Biochemist: A tyrosine stands out on this target, sharing a helix with a cluster of phenylalanines. The protein is an HTH lysR-type domain-containing protein from Eubacteriales, possibly just one domain of it.

Target: MTIQQIQYFLMAAEKMSFTETAKVMYVSQPAVSRQISLLEEEIGLELFRRNKSTLQLTGAGERLVAFFSKTFQEYREIRNELKTDAHKLSGVVTLGSTAVG

Starting minibinder: MRRRRRGRREERARRRLIIIAAKLVIKFLDQLIEQERELNPGEGGEIVERLEKLKEELKAIKEAAAAAA

Here is the predicted structure of the unmutated complex.
Amino acid sequence: MTIQQIQYFLMAAEKMSFTETAKVMYVSQPAVSRQISLLEEEIGLELFRRNKSTLQLTGAGERLVAFFSKTFQEYREIRNELKTDAHKLSGVVTLGSTAVG
Amino acid sequence: MRRRRRGRREERARRRLIIIAAKLVIKFLDQLIEQERELNPGEGGEIVERLEKLKEELKAIKEAAAAAA
Repeated sequence: MTIQQIQYFLMAAEKMSFTETAKVMYVSQPAVSRQISLLEEEIGLELFRRNKSTLQLTGAGERLVAFFSKTFQEYREIRNELKTDAHKLSGVVTLGSTAVG
Repeated sequence: MRRRRRGRREERARRRLIIIAAKLVIKFLDQLIEQERELNPGEGGEIVERLEKLKEELKAIKEAAAAAA
């Protein structure tokens, strides 16, 4: 299990589309699908049901989304509360890139 | 008195899913903590400490689900 596989899983759960996930993550759709399938094989549970033109979370998928989403949200809150130099640098980078408008 | 084997089997399956989910999130936290330590060796200590606490909470949830089985 890798951080990348979890990131693909969470993005796919948000977009409900492997194609949109691939676009956001700057990879091919087969790469997204393969990484999610490898995660499913490792845990021994299906996380998505792949209907013809739709993508659905399974019950296991919904549970994992809830756990990982809460964990990620708490991580973001911790970093925001600490107001680290990384937070300041992130803000400066945003202003220096395209925020001039 | 009739036994509700269906309810107990569903509860056991639910607890197994909680254990699996907690284990996966703990593994993710370990990787995130490692990444934070590399990016911020001196400054990342507080973030790492708080992530370790979250990991311990998930371990407690996992252990409680396992003990109830």

Structural biologist: The starting binder has 69 residues and no reliable placement on the target. All structures and binding effects here are computed estimates, untested by experiment.

Biochemist: Can you tell me whether E36→R, in the binder's first helix, improves or worsens binding?

Structural biologist: The prediction is that it worsens it. The swap reverses a charge, but neither version docks convincingly, so contacts can't explain the decline. The starting design remains the current lead.

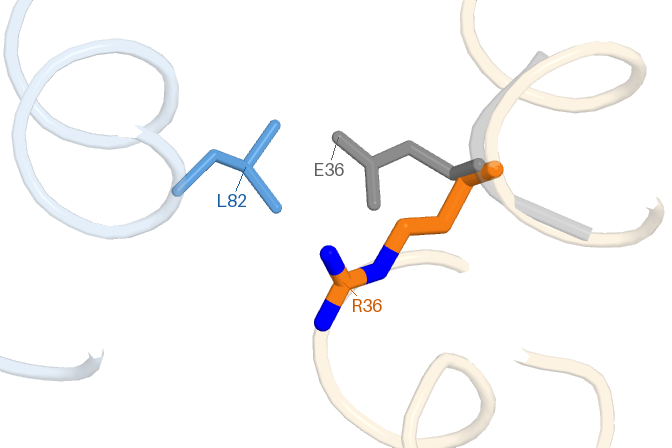
E36→R near target L82, with the old binder overlaid on the new pose; the old side chain is gray, the new one orange and target residues blue. The close-ups each come from a single predicted structure, whose polar contacts are dashed; the text counts only contacts that most of the models share.

Biochemist: Is the R50→I variant, in the second helix, going to bind worse?

Structural biologist: Yes, it is predicted to. A hydrophobic side chain replaces a charged one, again without a trustworthy pose to interpret. R50 stays.

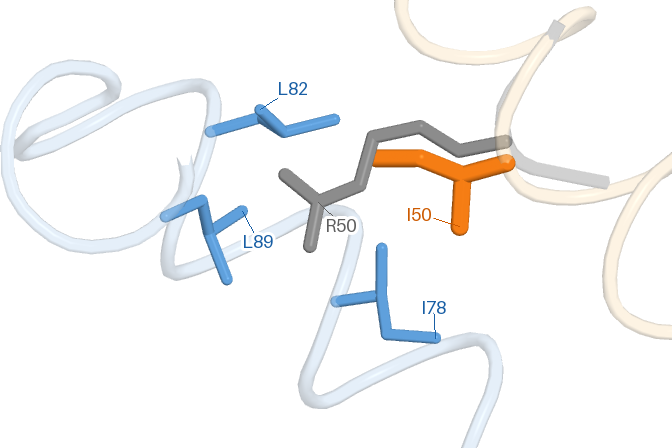
R50→I near target I78, L82 and L89, with the old binder overlaid on the new pose.

Biochemist: Should I expect A22→L + Q31→L to boost binding?

Structural biologist: Yes, a large boost is predicted, and this becomes the current lead. The binder now has a defined position, with L22 against target F67 and L31 against target M1, T2 and I3. These first-helix leucines plausibly anchor it on separate hydrophobic patches, though I can't divide the credit between them.

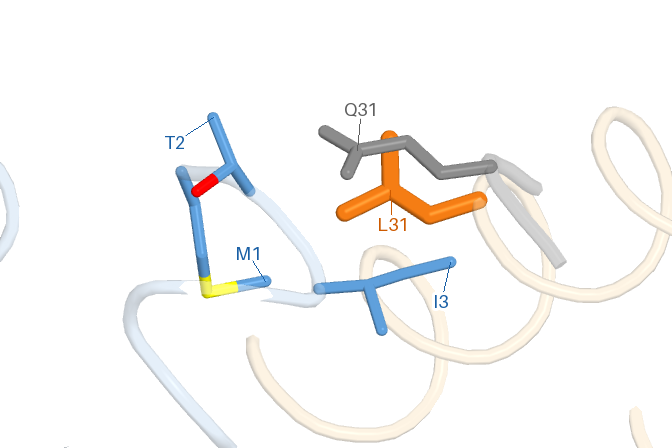
Q31→L with target M1, T2 and I3.

Biochemist: What does L32→M do to binding?

Structural biologist: It weakens it greatly in the prediction, so L32 stays. Both side chains rest on target Y75, and binder I18 even gains contact with target R63. The contacts don't explain the loss, though flexible methionine may fit less snugly than branched leucine.

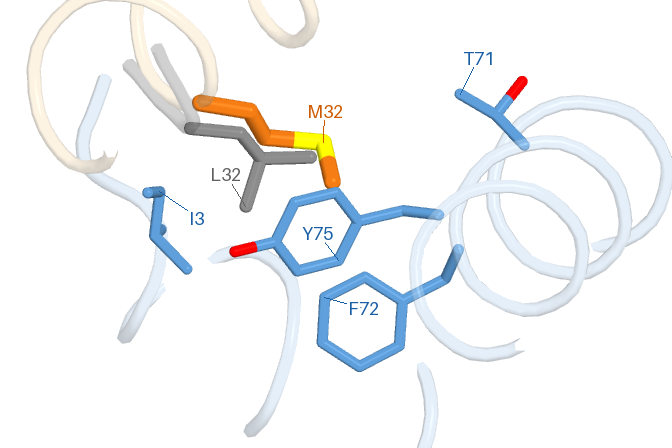
L32→M with target I3, T71, F72 and Y75.

Biochemist: Does the L54→I variant bind worse?

Structural biologist: No, about equally, by the estimate. On the second helix, leucine lies against target E74, whereas isoleucine only grazes target E74 and I78. Binder I18 again reaches target R63. The looser fit seems tolerated, and the current lead keeps L54.

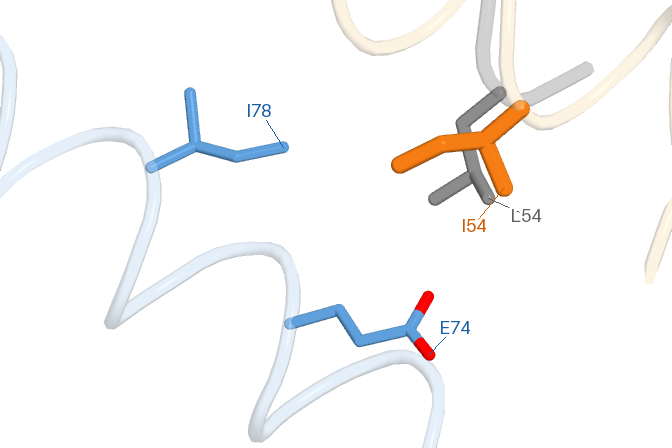
L54→I with target E74 and I78.

Biochemist: Is a boost likely from L24→Y?

Structural biologist: Yes, one is predicted, making this the current lead. Leucine touches target I43, L64 and F68. Tyrosine lies against target E42 and I43 and hydrogen-bonds to the E42 backbone, so a ring with a polar tip appears to suit this edge of the hydrophobic patch. Binder I20, A21 and L32 also gain contacts with target L45, L64 and F72, respectively, while binder K27 loses its packing on target M1 and its salt bridge to target E42.

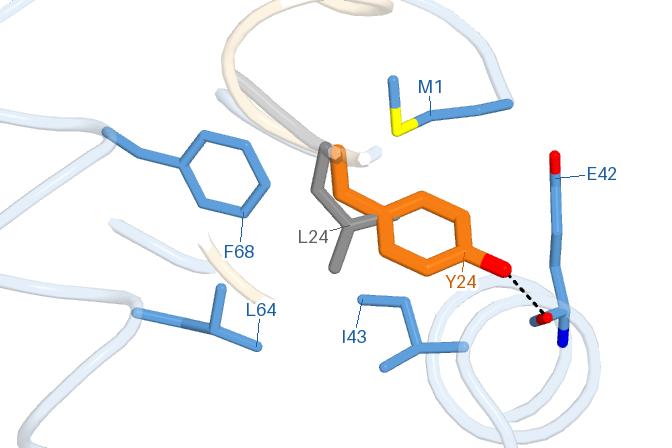
L24→Y with target M1, E42, I43, L64 and F68.

Biochemist: Does L58→F improve binding or worsen it?

Structural biologist: Neither; it looks neutral in the model. Leucine has no lasting target contact, while phenylalanine reaches target F67 and K70. Binder I47 gains target Y75, but binder L32 loses target F72. The changes may offset each other, and L58 stays.

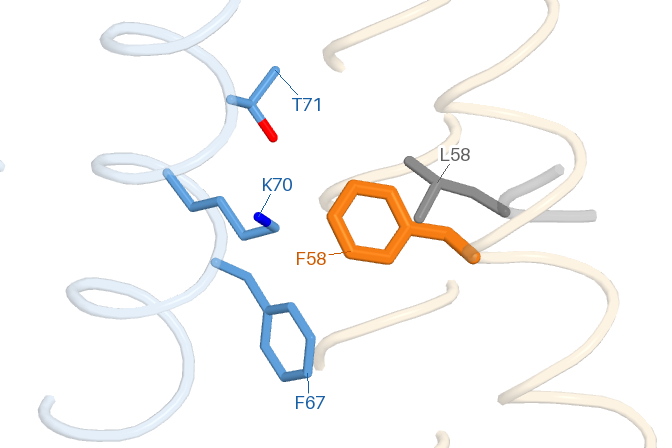
L58→F with target F67, K70 and T71.

Biochemist: Will the K27→L variant bind worse?

Structural biologist: Yes, worse binding is expected. Lysine brushes target M1 and E42, and leucine brushes only M1. A positive charge near that glutamate may help even without a steady salt bridge. We keep K27.

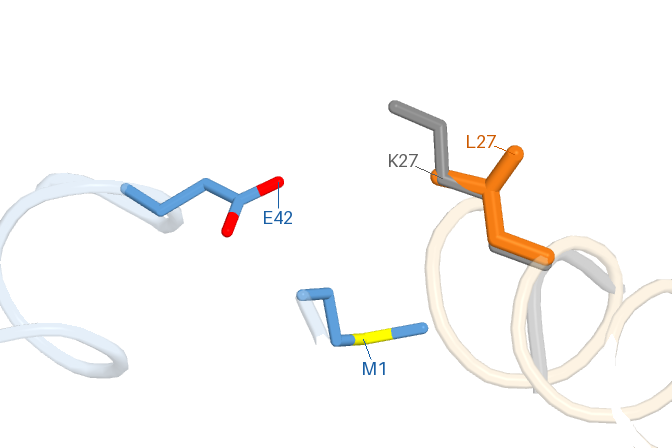
K27→L with target M1 and E42.

Biochemist: Should I expect a gain from F28→L + Q35→I?

Structural biologist: No, the prediction is a steep decline, with no dependable pose left. In the current lead, F28 nestles among target I3, I6, F68, T71 and F72, while Q35 touches target I3 and hydrogen-bonds to target Y75. Isoleucine can't make that bond, but this design alone can't assign blame. Neither swap is kept.

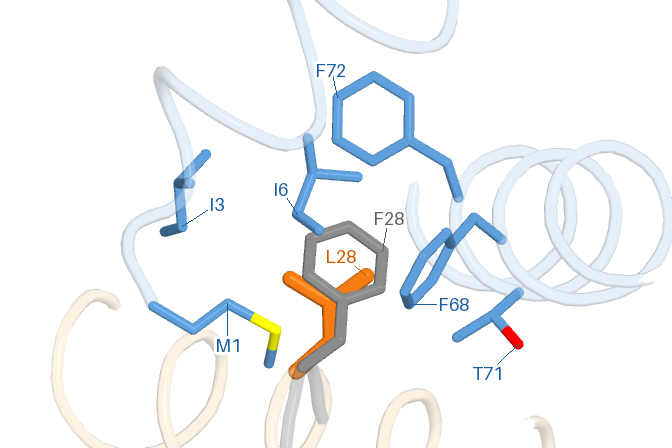
F28→L with target M1, I3, I6, F68, T71 and F72, with the variant overlaid on the earlier design's pose.

Biochemist: Can you tell me whether V25→N helps or hurts?

Structural biologist: It helps predicted binding and gives us a new current lead. Valine packs against target F67, F68 and T71. Asparagine keeps both phenylalanine contacts and hydrogen-bonds to the threonine. The likely benefit is a polar partner for that hydroxyl in a side chain that is still compact.

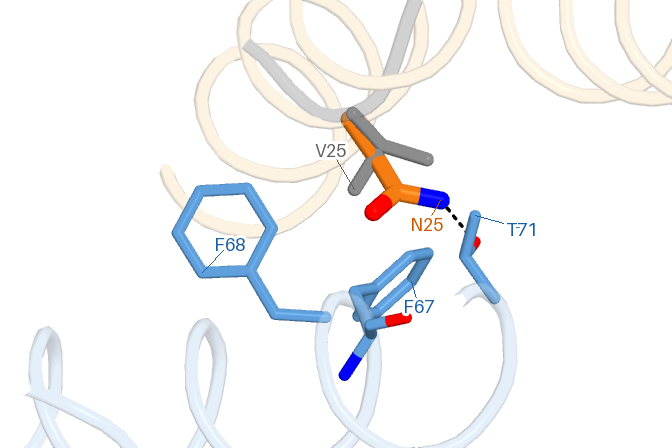
V25→N with target F67, F68 and T71.

Biochemist: Is the L51→E variant going to bind worse?

Structural biologist: Yes, far worse in the prediction, so L51 stays. Leucine covers target Y75 from the second helix, whereas glutamate makes no stable target contact, probably because its charge favors water. Binder L32 also loses target I3, and binder R50 loses its salt bridge to target E81. Binder K27 regains target M1 and E42, evidently without compensating.

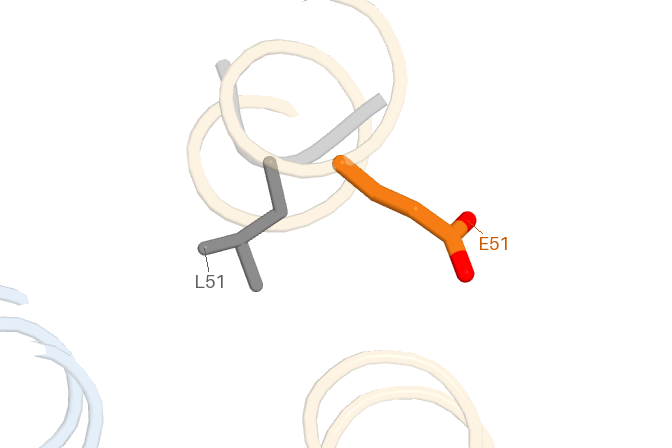
L51→E, with the old binder overlaid on the new pose and no target residue close enough to draw.

Biochemist: Would you expect F28→G to boost binding?

Structural biologist: No, expect a decline. Phenylalanine fills the space among target I6, F68, T71 and F72, while glycine only skims target M1 and I6. Binder A21 picks up target R63, but glycine probably leaves a cavity and may loosen the helix. F28 stays.

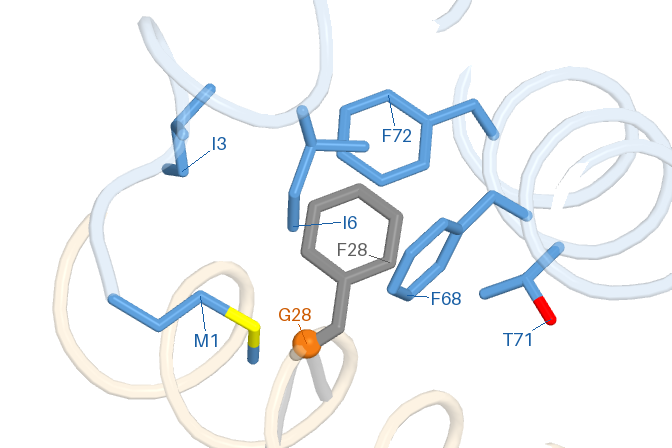
F28→G with target M1, I3, I6, F68, T71 and F72.

Biochemist: Does L39→Y improve or worsen binding?

Structural biologist: Neither; the model suggests essentially no change. Neither side chain holds a contact with the target. Elsewhere, binder K27 gains the salt bridge to target E42 and binder A21 loses target L64. L39 stays.

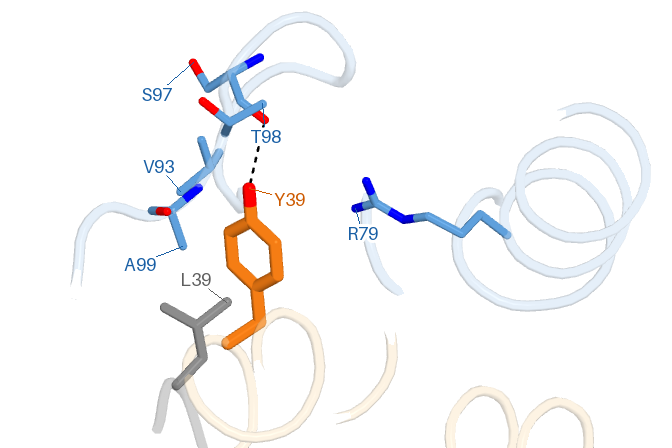
L39→Y with target R79, V93, S97, T98 and A99.

Biochemist: Will the N25→H variant bind worse?

Structural biologist: Yes, predicted binding drops sharply. Histidine still hydrogen-bonds to target T71 and packs against it and target F67, but loses target F68. The bond alone apparently isn't enough, and the ring may be too bulky here. We keep N25.

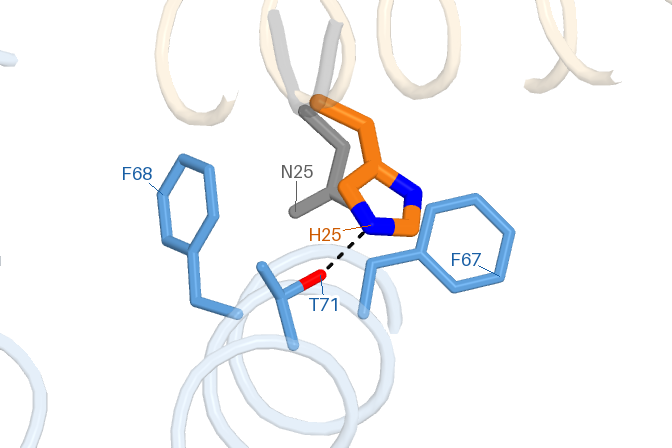
N25→H with target F67, F68 and T71.

Biochemist: Should I expect I20→V to boost binding?

Structural biologist: No, expect no real change. Isoleucine rests on target L45, and the shorter valine just reaches target I43 and L45. This contact seems to contribute little, and I20 stays.

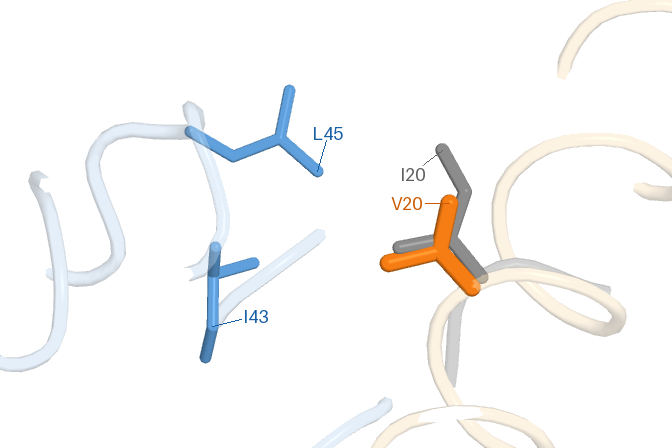
I20→V with target I43 and L45.

Biochemist: Can you tell me whether N25→F + L29→H improves or worsens binding?

Structural biologist: It worsens it greatly in the model, so neither is kept. Phenylalanine retains target F67 but loses target F68 and the hydrogen bond to target T71. At binder position 29, histidine touches T71 as leucine does, and binder E36 no longer packs against target Y75. Another ring faring poorly at 25 fits the idea of limited room, though either swap could be responsible.

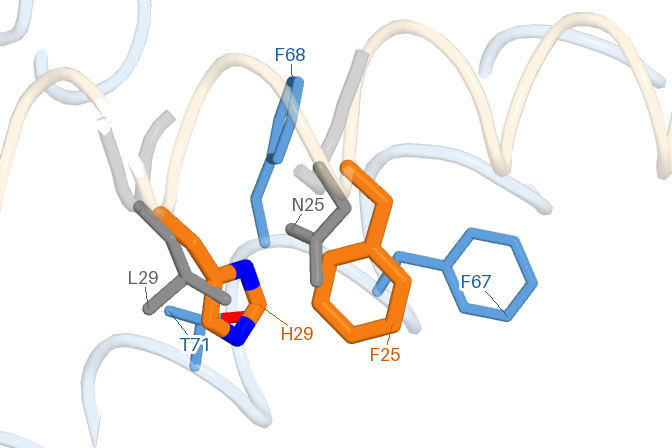
N25→F + L29→H with target F67, F68 and T71.

Biochemist: Is the variant with F28→L alone going to bind worse?

Structural biologist: No, it is predicted to bind better and becomes the current lead. Leucine keeps phenylalanine's contacts with target I6, F68, T71 and F72, perhaps fitting the pocket more comfortably while filling what glycine leaves empty. Binder K27 gains its salt bridge to target E42, while binder A21 loses target L64 and binder L32 loses target I3. This casts suspicion on Q35→I in the earlier pair, although that design also had valine at 25.

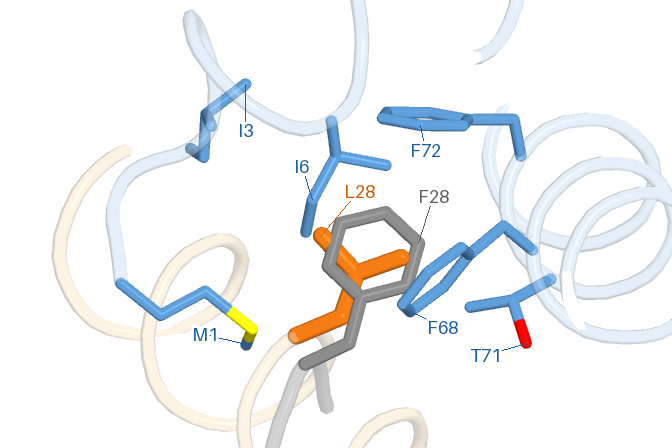
F28→L with target M1, I3, I6, F68, T71 and F72.

Biochemist: Should I expect a boost from R15→I + I20→V?

Structural biologist: No, predicted binding is about the same. Neither arginine nor isoleucine at 15 engages the target steadily, and valine again trades firm contact with target L45 for a light touch on target I43 and L45. Neither swap is kept.

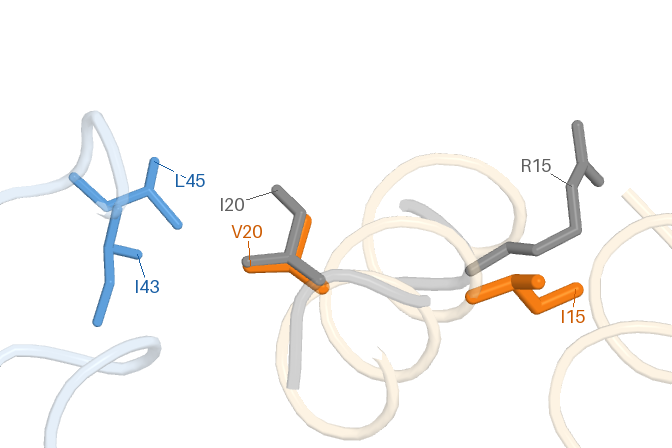
R15→I + I20→V with target I43 and L45.

Biochemist: Which design comes out best overall?

Structural biologist: The one carrying A22→L + L24→Y + V25→N + F28→L + Q31→L. It is predicted to bind far better than the start, with a confidently modeled interface.

Final binder: MRRRRRGRREERARRRLIIIALKYNIKLLDLLIEQERELNPGEGGEIVERLEKLKEELKAIKEAAAAAA

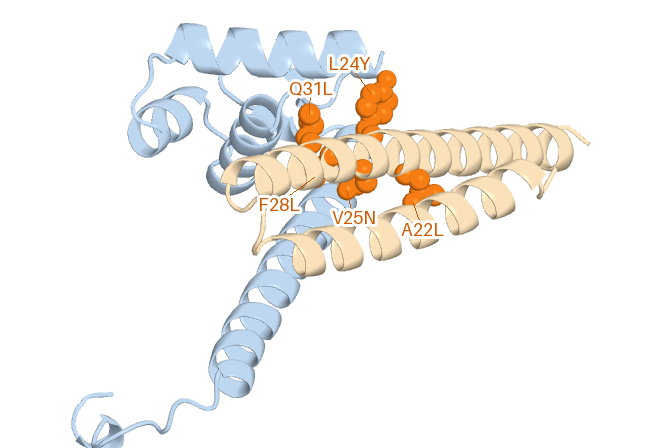
The whole final complex, with the target pale blue, the binder pale orange and side chains that differ from the start as orange spheres.

Biochemist: So what does this target want from a binder?

Structural biologist: The predictions favor a hydrophobic helix face with well-placed polar partners. Binder leucines at 22 and 31 cover target F67 and the target's first three residues, and another at 28 fills the pocket beside target F68 and F72. Leucines at 32 and 51 pack against target Y75. Position 24 favors tyrosine bonding to the target E42 backbone, 25 a compact asparagine bonding to target T71, and 27 a lysine near E42. Binder Q35 and E36 hydrogen-bond to Y75, and binder E36 and R50 form salt bridges with target R79 and E81, so they look worth keeping.

The models disfavor rings at 25, glycine at 28, leucine at 27, methionine at 32 and glutamate at 51. The swaps tried at 15, 20, 39, 54 and 58 make little predicted difference.